The target is an Hpt domain-containing protein from Kordiimonas, shown here as what may be one domain of the full sequence. Hpt domains pass phosphoryl groups along bacterial signalling chains.

Target sequence: MGDTYPVFDESVFERMKSDVGDDVALMLLGSLQGEIGKGAVALRQHFIAQDYHMLENQAHALKSAVRSFGAMKLGEACLELEMAGKENRSWSELEQLLNDFESVSDETLSALKQ

The binder is a nanobody, a single antibody domain that usually grips its target with three loops, CDR1, CDR2 and CDR3. Residues in both chains are numbered sequentially from the first one shown, not by an antibody scheme.

Starting design: QVQLVESGGGLVQAGASLRLSCAASGSISHGGLIVFGWYRQAPGKQRELVAAIANYTPDTNYADSVKGRFTISRDRAKNMVYLQMNSLKPEDTAVYYCNFIESSFDKIGRSWGQGTQVTVSS

This is the structural model for those sequences.
Amino acid sequence: MGDTYPVFDESVFERMKSDVGDDVALMLLGSLQGEIGKGAVALRQHFIAQDYHMLENQAHALKSAVRSFGAMKLGEACLELEMAGKENRSWSELEQLLNDFESVSDETLSALKQ
Amino acid sequence: QVQLVESGGGLVQAGASLRLSCAASGSISHGGLIVFGWYRQAPGKQRELVAAIANYTPDTNYADSVKGRFTISRDRAKNMVYLQMNSLKPEDTAVYYCNFIESSFDKIGRSWGQGTQVTVSS
Repeated sequence: MGDTYPVFDESVFERMKSDVGDDVALMLLGSLQGEIGKGAVALRQHFIAQDYHMLENQAHALKSAVRSFGAMKLGEACLELEMAGKENRSWSELEQLLNDFESVSDETLSALKQ
Repeated sequence: QVQLVESGGGLVQAGASLRLSCAASGSISHGGLIVFGWYRQAPGKQRELVAAIANYTPDTNYADSVKGRFTISRDRAKNMVYLQMNSLKPEDTAVYYCNFIESSFDKIGRSWGQGTQVTVSS
């Protein structure tokens, strides 16, 4: 499942640059990097608080933002957290999904900086 | 659907200042992937980016020709974007357009204002 999704589909970002220009596309990319960082912190905090609803909502929002830039692997990790929160799965399972999300988040941020 | 209305244009002499305003209305999604911009188009020329500002961070971008003279700013409470234009030159003469860009899902949404004329005479 995760192996079929790219960490960063550069063709999506190239189309964005074509649509809005390099400078604006880079500003949007910087905003995405900020949202990934803040979103990761928020997801961990919602997990610690055992707040299914807030975890689901945060994962949903982040999924939409990262997919818009072609960060599809992180989008899948967000989807898994979103669904696990929506279905009120065990907090042990949510911790495993969150650990995976955090690993993919770091991988994604590294790819976006190149 | 975001609607943009520009104001503040006019005829001024070289060296003067003007402040352009852009009132944004309509649905602005909650998320951090929004940029407001000012573009300009002189007769017979392509529309060019003048200045851009991110909605939720202090990031700005300026065309080289306006750096140090123009300042873009944002009042989120009033949904306003401003362009302070100092030390105006005749080459700044153009129609100035406010622009809203939102990255959502796998697409980019853009909205443009109607434009406001800035004319700088020597």

Everything below about structure and binding is computed; none of it is measured in a laboratory.

The starting design sits on a helical face of the target. From CDR1, L33 packs against the target's S31, L32, A65 and F69, while V35 fills in against V24, M27 and L28. From CDR2, A52 meets M27, and N61 meets D23 and M27. CDR3 supplies the rest: I101 lies on V20 and V24, S103 packs on L28 and hydrogen-bonds to S68, F105 rests on S64, I108 touches M16, and R110 hydrogen-bonds to the backbone of D19. The patch is thus mostly greasy, with polar and charged residues among and around the hydrophobic ones.

Mutant 1: positions 104 and 105

Two neighbouring CDR3 swaps come together: S to F at position 104 and F to Y at position 105. In the starting design, S104 only grazes the target's S68, and F105 packs on S64. Per the model, binding moves downward relative to the starting design, which remains the best design so far. The predicted placement of this mutant is not reliable enough to read contacts from, so the cause stays open.

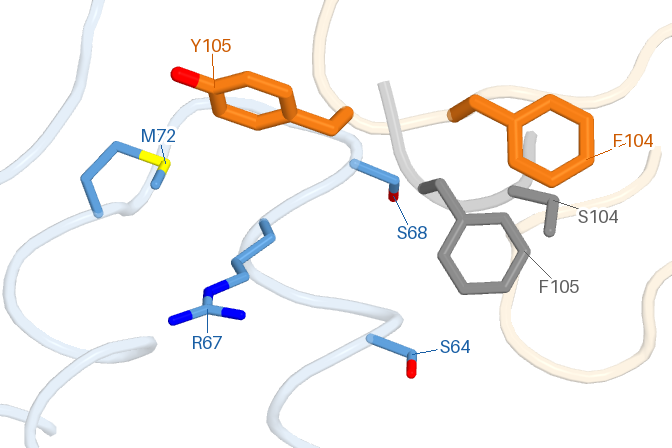
S to F at position 104 and F to Y at position 105, near the target's S64, R67, S68 and M72; old side chains are gray, new ones orange and target residues blue. Dashes in these pictures mark polar contacts in a single prediction; the text counts only contacts that most of the models share.

Mutant 2: positions 31 and 33

Here CDR1 takes G to S at position 31 and L to I at position 33. G31 has no lasting contact with the target, whereas L33 packs on S31, L32, A65 and F69. If this pair is tested, it is predicted to come out behind the best design so far, so neither swap is kept. Again the modelled pose is too uncertain to show why, or which swap matters.

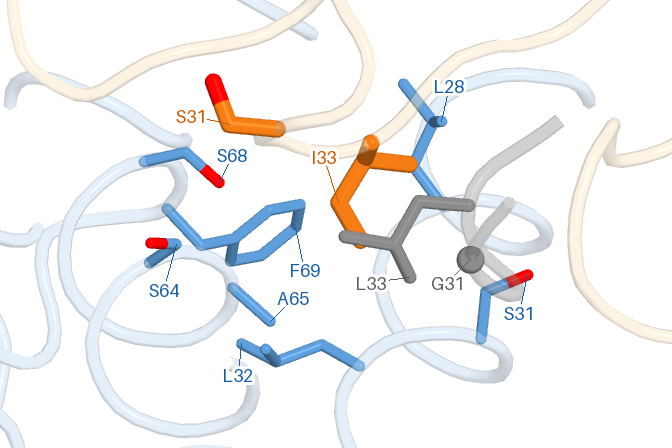
G to S at position 31 and L to I at position 33, beside target residues including L28, S31, L32, A65 and F69.

Mutant 3: positions 101 and 108

Both swaps trim or reshape a greasy CDR3 side chain: I to V at position 101 and I to L at position 108. I101 packs on the target's V20 and V24, and I108 on M16. Scored as a pair, the predicted verdict is a gain, and both swaps carry forward. V101 now keeps only V20, while L108 leaves M16 for D19 and V20. The contacts shift rather than multiply, so they don't explain the gain.

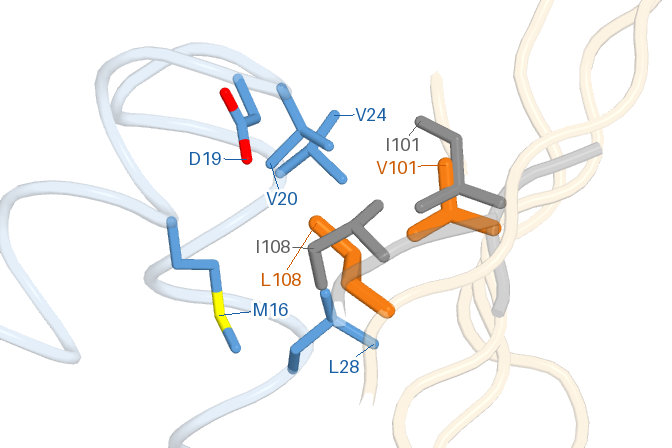
I to V at position 101 and I to L at position 108, with the target's M16, D19, V20, V24 and L28.

Mutant 4: positions 33 and 108

L to I at position 33 returns, now alongside L to W at position 108. L33 still covers S31, L32, A65 and F69 of the target; L108 covers D19 and V20. There is reason to expect stronger binding from this pair, on the model's prediction, and both swaps are kept. I33 packs on L28, S31, L32, E35 and F69. W108 packs on R15, M16 and D19, and hydrogen-bonds to D19. A large aromatic ring probably helps by covering more surface, though the pair doesn't separate the two effects.

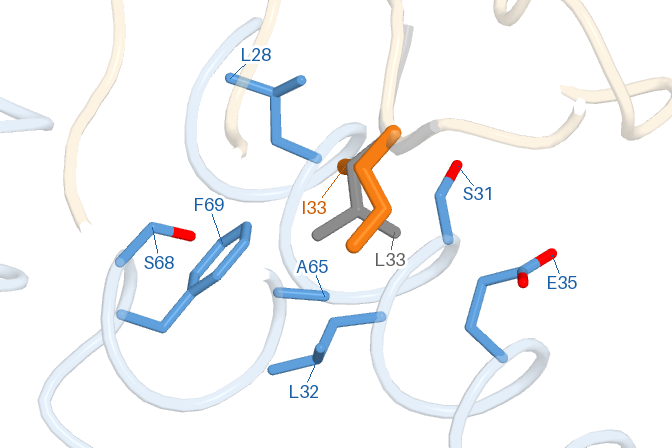
L to I at position 33, among the target's L28, S31, L32, E35, A65, S68 and F69.

Mutant 5: position 54

A single CDR2 swap puts A to F at position 54. The small A54 lies lightly against the target's M27 and S31. Per the model, binding drops far below the best design so far, and A54 stays. No trustworthy pose emerges, but a likely reason is size: phenylalanine is much bulkier than alanine.

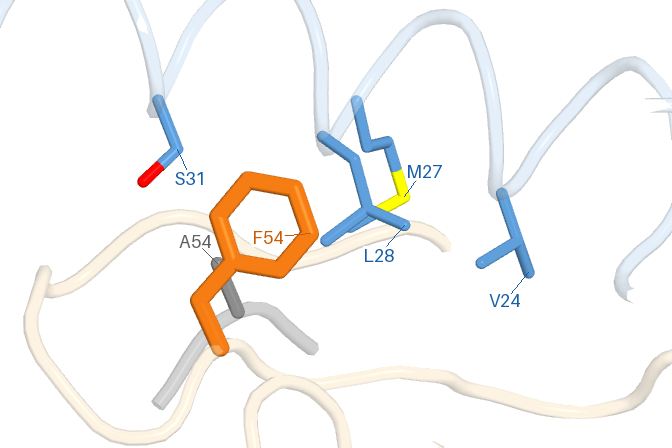
A to F at position 54, near the target's V24, M27, L28 and S31.

Mutant 6: positions 31 and 34

CDR1 changes twice, with G to S at position 31 and I to G at position 34. G31 makes no steady contact, and I34 only brushes the target's L28. If tested, this mutant is predicted to come out ahead of the best design so far, and it takes over that place. The new side chains add little: S31 skims E35, and G34 still brushes L28. Elsewhere, the backbones of F105 and D106 now hydrogen-bond to S64. The contacts at the swapped positions don't account for the gain.

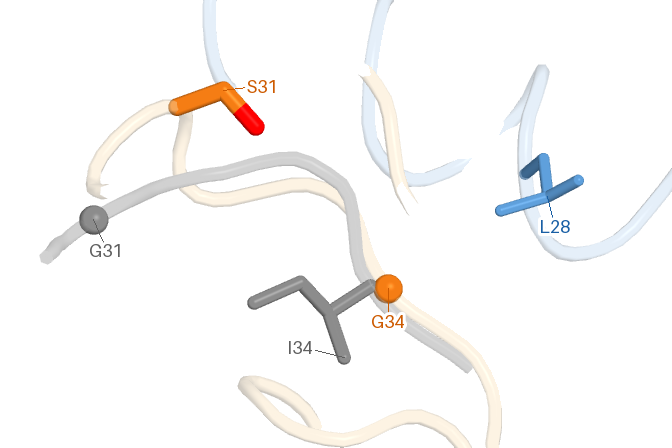
G to S at position 31 and I to G at position 34, with the target's L28.

Mutant 7: positions 101 and 107

In CDR3, V to I at position 101 restores the original residue, and K to N at position 107 removes a positive charge. V101 packs on the target's V20 and L28; K107 lies loosely near S68. Scored together, the predicted verdict is a loss, so V101 and K107 stay. I101 keeps V20 but loses L28, while N107 remains loosely placed. The lost contact may contribute, but the pair can't assign blame.

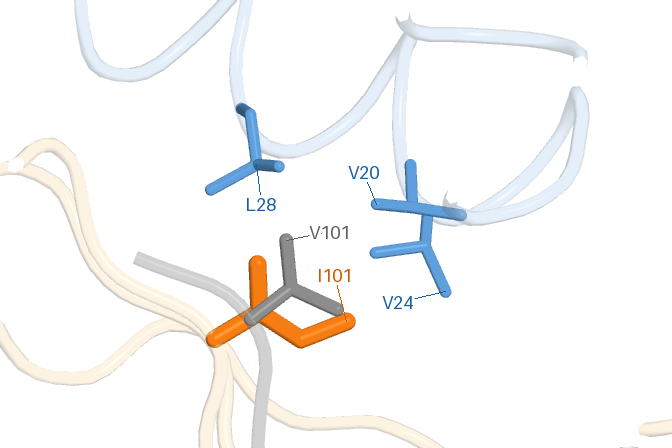
V to I at position 101, facing the target's V20, V24 and L28.

Mutant 8: positions 53 and 59

Two CDR2 residues become threonine: I to T at position 53 and D to T at position 59. Both original residues sit at the edge, only skimming the target's M27. There is reason to expect binding neither stronger nor weaker, by the model's estimate, and the swaps are not carried on. T53 still skims M27, and T59 packs on it a little more firmly, a small change that fits a level result.

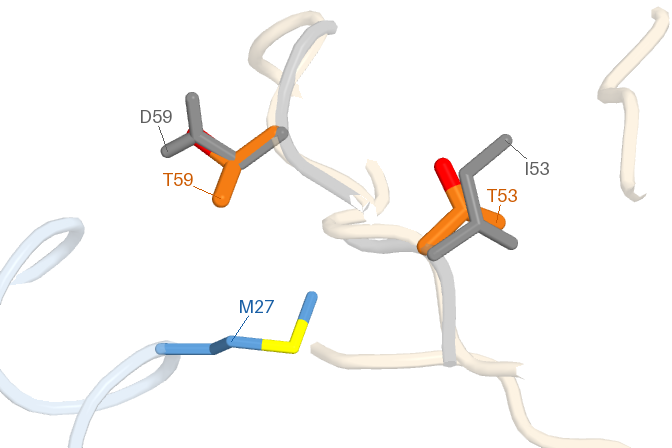
I to T at position 53 and D to T at position 59, around the target's M27.

Mutant 9: position 110

One swap near the end of CDR3 replaces R with S at position 110. R110 packs on the target's D19 and V20, forms a salt bridge with D19 and hydrogen-bonds to its backbone. Per the model, binding moves upward from the best design so far, and S110 is kept. S110 retains a hydrogen bond to D19 but gives up the charge pairing. Nearby, the binder's Y39 now packs on V20. The contact changes run both ways and don't settle why the smaller residue does better.

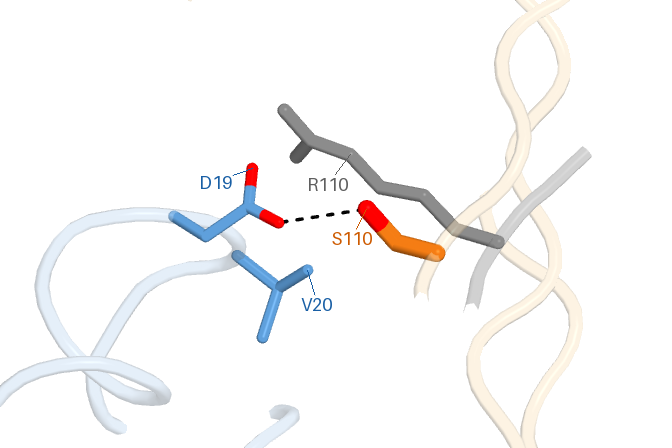
R to S at position 110, with the target's D19 and V20.

Mutant 10: positions 59 and 106

D to T at position 59 comes back, joined by D to G at position 106 in CDR3. D59 skims M27. D106 does much more: it packs on the target's R67 and forms a salt bridge with it, while its backbone hydrogen-bonds to S64 and S68. If tested, this pair is predicted to land far behind the best design so far, and both aspartates stay. G106 only grazes S68. Losing a negative charge opposite R67 is the likelier cause, since T59 also appears in a mutant predicted to be level.

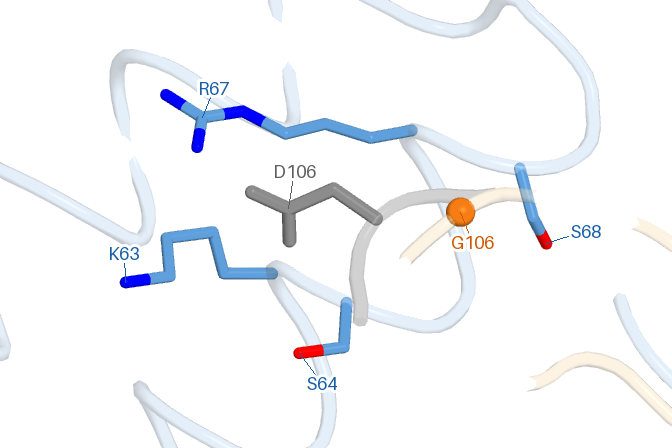
D to G at position 106, facing the target's K63, S64, R67 and S68.

Mutant 11: positions 32 and 34

Two CDR1 glycines become leucines: G to L at position 32 and G to L at position 34. G32 lies lightly by the target's S31 and E35, and G34 by L28. Scored as a pair, the predicted verdict is a large loss, so the glycines remain. L32 does pack on E35, A61 and A65, but L34 touches nothing steadily. I33 loses E35, V35 loses V24, and S103 loses its hydrogen bond to S68. The added bulk probably disturbs neighbouring contacts.

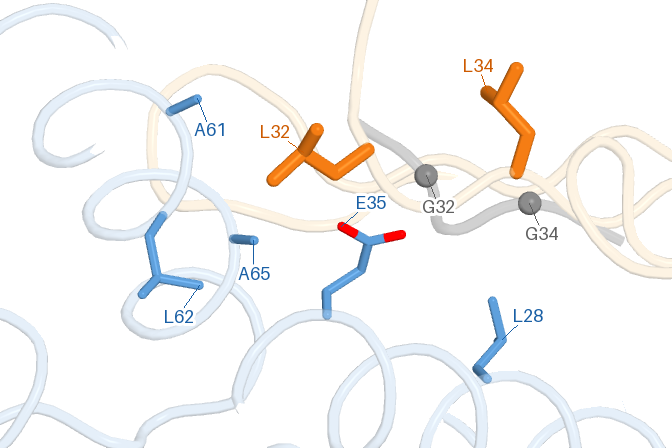
G to L at positions 32 and 34, with the target's L28, E35, A61, L62 and A65.

Mutant 12: positions 53 and 104

This mutant joins I to F at position 53 in CDR2 with S to G at position 104 in CDR3. I53 skims the target's M27, and S104 skims S64. There is reason to expect no real change in binding, as modelled, and neither swap is adopted. F53 still only skims M27. The backbone of G104 hydrogen-bonds to S68, while S103 loses its own bond there, an exchange consistent with a level outcome.

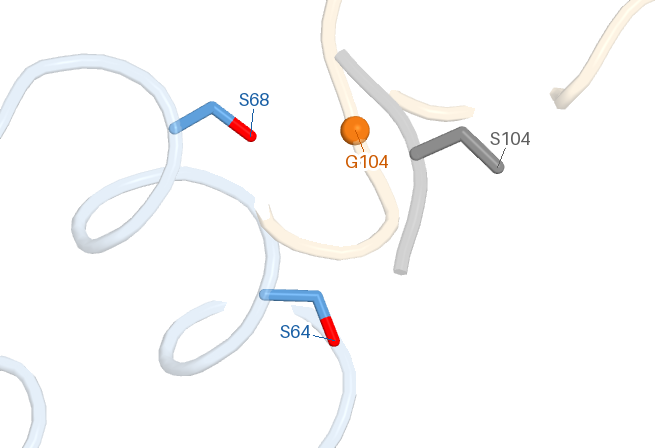
S to G at position 104, near the target's S64 and S68.

Mutant 13: position 31

S to Y at position 31 places a large aromatic residue in CDR1. S31 of the binder only skims the target's E35. Per the model, binding moves downward from the best design so far, and the serine stays. Y31 packs on A61, so the swap gains a contact and still falls behind; the contacts don't explain it.

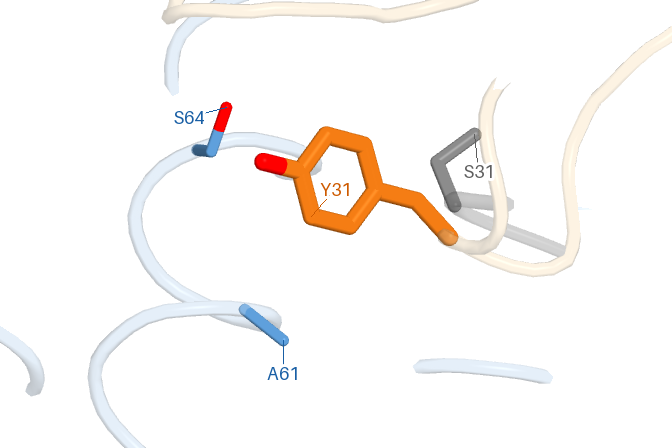
S to Y at position 31, beside the target's A61 and S64.

Mutant 14: position 110

S to G at position 110 removes the side chain altogether. S110 hydrogen-bonds to the target's D19. If tested, the swap is predicted to come out behind the best design so far, so S110 stays. G110 has no steady contact, and Y39 also loses its hold on V20. The likely reason is that glycine has no side chain to hydrogen-bond with D19.

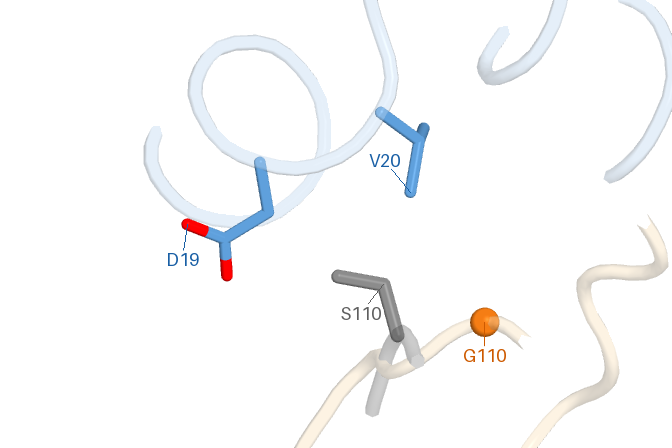
S to G at position 110, with the target's D19 and V20.

Mutant 15: position 108

W to F at position 108 exchanges one aromatic side chain for a smaller one. W108 packs on the target's R15, M16 and D19. Scored alone, the predicted verdict is a loss, and W108 stays. F108 keeps M16 and turns to L28, S68 and F69, leaving R15 and D19. The smaller ring probably suits this mixed greasy and charged spot less well.

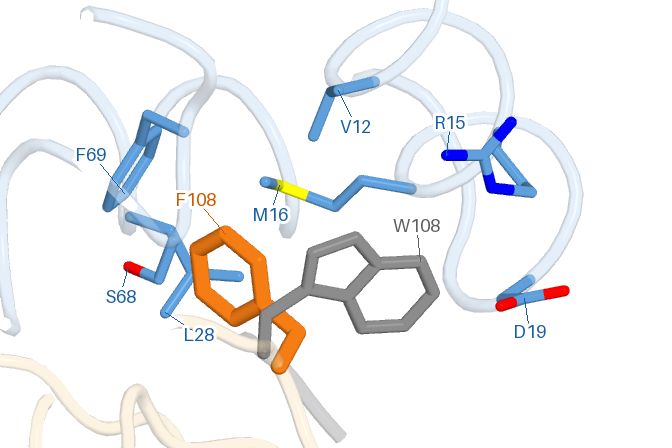
W to F at position 108, among target residues including R15, M16, D19, L28 and F69.

Mutant 16: positions 99 and 108

N to L at position 99 joins W to R at position 108, both in CDR3. N99 lies loosely by the target's V20, while W108 covers R15, M16 and D19. There is reason to expect much weaker binding, on the model's prediction, and neither swap is kept. R108 forms a salt bridge with D19 but sits close to R15, and L99 has no steady contact. Repulsion between like charges may outweigh the new salt bridge, though L99 could share the blame.

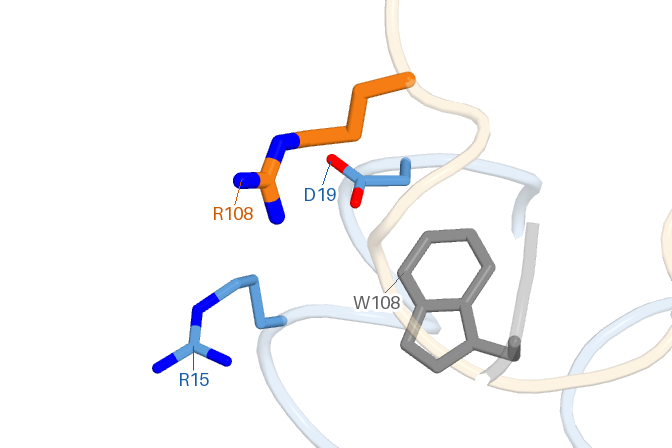
W to R at position 108, with the old binder laid onto the new pose, near the target's R15 and D19.

Mutant 17: positions 33 and 105

I to S at position 33 and F to H at position 105 make two central residues more polar. I33 packs on the target's L28, S31, L32, E35 and F69; the backbone of F105 hydrogen-bonds to S64. Per the model, binding falls far below the best design so far, and both originals stay. S33 only skims its former neighbours, and H105 loses the bond to S64. Serine is small and polar, a likely poor fit for a greasy pocket, but the pair leaves the shares unclear.

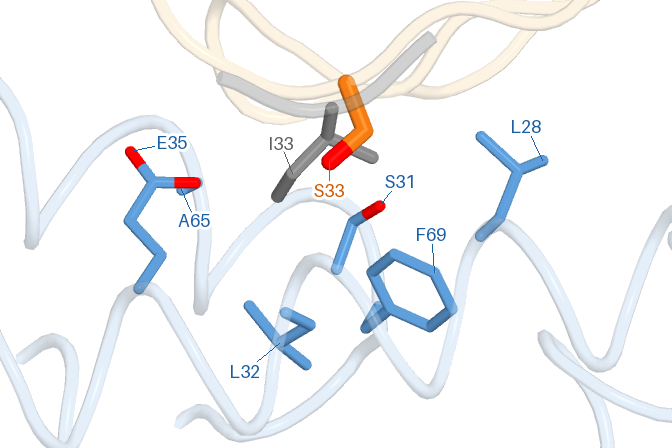
I to S at position 33, with the target's L28, S31, L32, E35, A65 and F69.

Mutant 18: positions 32 and 34

The CDR1 glycines change again: G to M at position 32 and G to T at position 34. G32 skims the target's S31 and E35, and G34 skims L28. If tested, this pair is predicted to come out behind the best design so far, and both glycines stay. M32 packs on E35, while T34 still only skims L28. One added contact doesn't bring a gain, perhaps because the larger side chains crowd the loop.

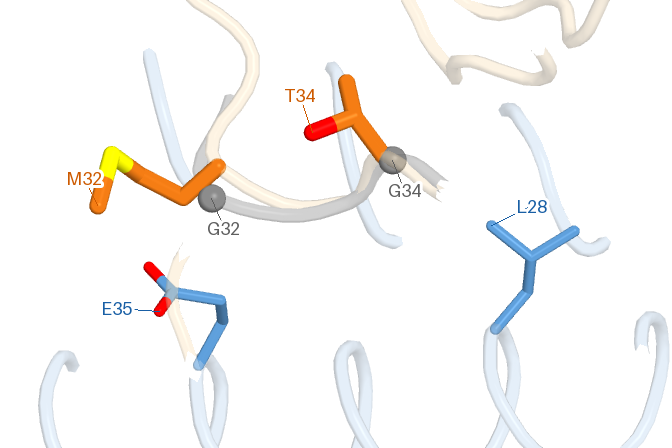
G to M at position 32 and G to T at position 34, near the target's L28 and E35.

Mutant 19: positions 31 and 105

S to L at position 31 in CDR1 comes with F to D at position 105 in CDR3. The binder's S31 skims E35, and the backbone of F105 hydrogen-bonds to S64. Scored as a pair, the predicted verdict is neutral, so the best design so far is unchanged. L31 packs on the target's A61, S64 and A65, while D105 loses its backbone bond and only skims S64. Gain and loss may offset each other.

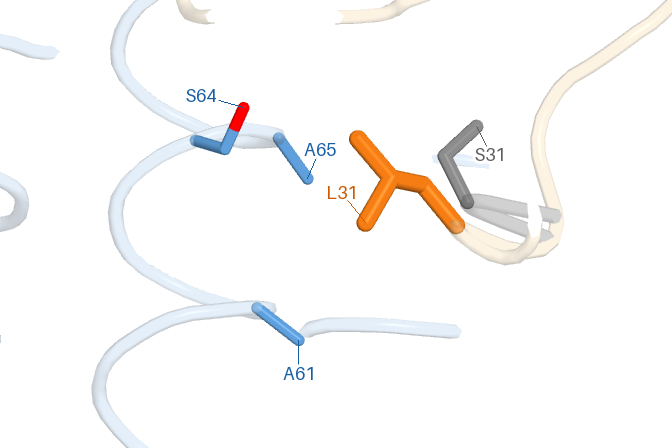
S to L at position 31, against the target's A61, S64 and A65.

The final design

The best design overall is mutant 9, predicted to bind far better than the starting design. It carries S31, I33, G34, V101, W108 and S110.

Final design: QVQLVESGGGLVQAGASLRLSCAASGSISHSGIGVFGWYRQAPGKQRELVAAIANYTPDTNYADSVKGRFTISRDRAKNMVYLQMNSLKPEDTAVYYCNFVESSFDKWGSSWGQGTQVTVSS

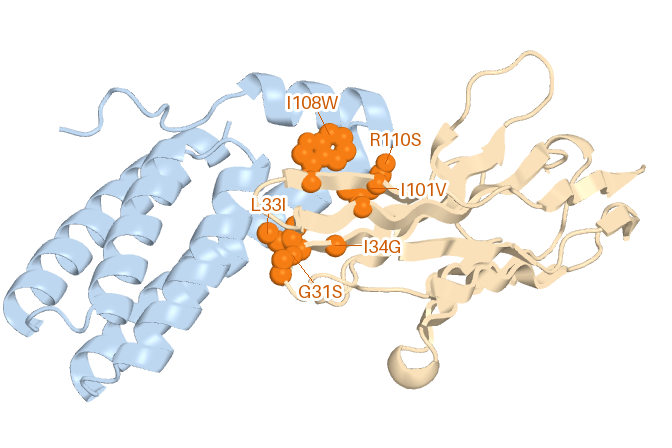
The whole final complex, with the target in pale blue, the binder in pale orange, and side chains that differ from the start as orange spheres.

What this target wants from a binder

The predictions favor a greasy centre with well-placed polar contacts around it. At position 33, isoleucine suits the patch formed by L28, L32 and F69, although its swap from leucine is predicted to gain in one pairing and lose in another. The polar serine fares badly there, in a pair. V35 and A52 support this centre against V24, M27 and L28, but neither is varied. Valine at position 101 is favored over isoleucine, though always alongside another swap.

At position 108, the predictions favor tryptophan, which spans R15, M16 and D19. Phenylalanine alone is predicted to be weaker, and arginine, in a pair, much weaker. At position 110, a small polar serine beats both arginine and glycine in single swaps. Aspartate at position 106 looks valuable opposite R67, with some doubt because its only replacement is paired.

Bulk needs care. Phenylalanine at position 54 is strongly disfavored, and tyrosine at position 31 is disfavored. Larger residues at positions 32 and 34 also lose, though they are only tried together. Positions 53 and 59 look tolerant at the rim, where swaps can leave predicted binding level. The broader lesson is that an extra contact is no guarantee of a better predicted binder: what a swap does to its neighbours counts too.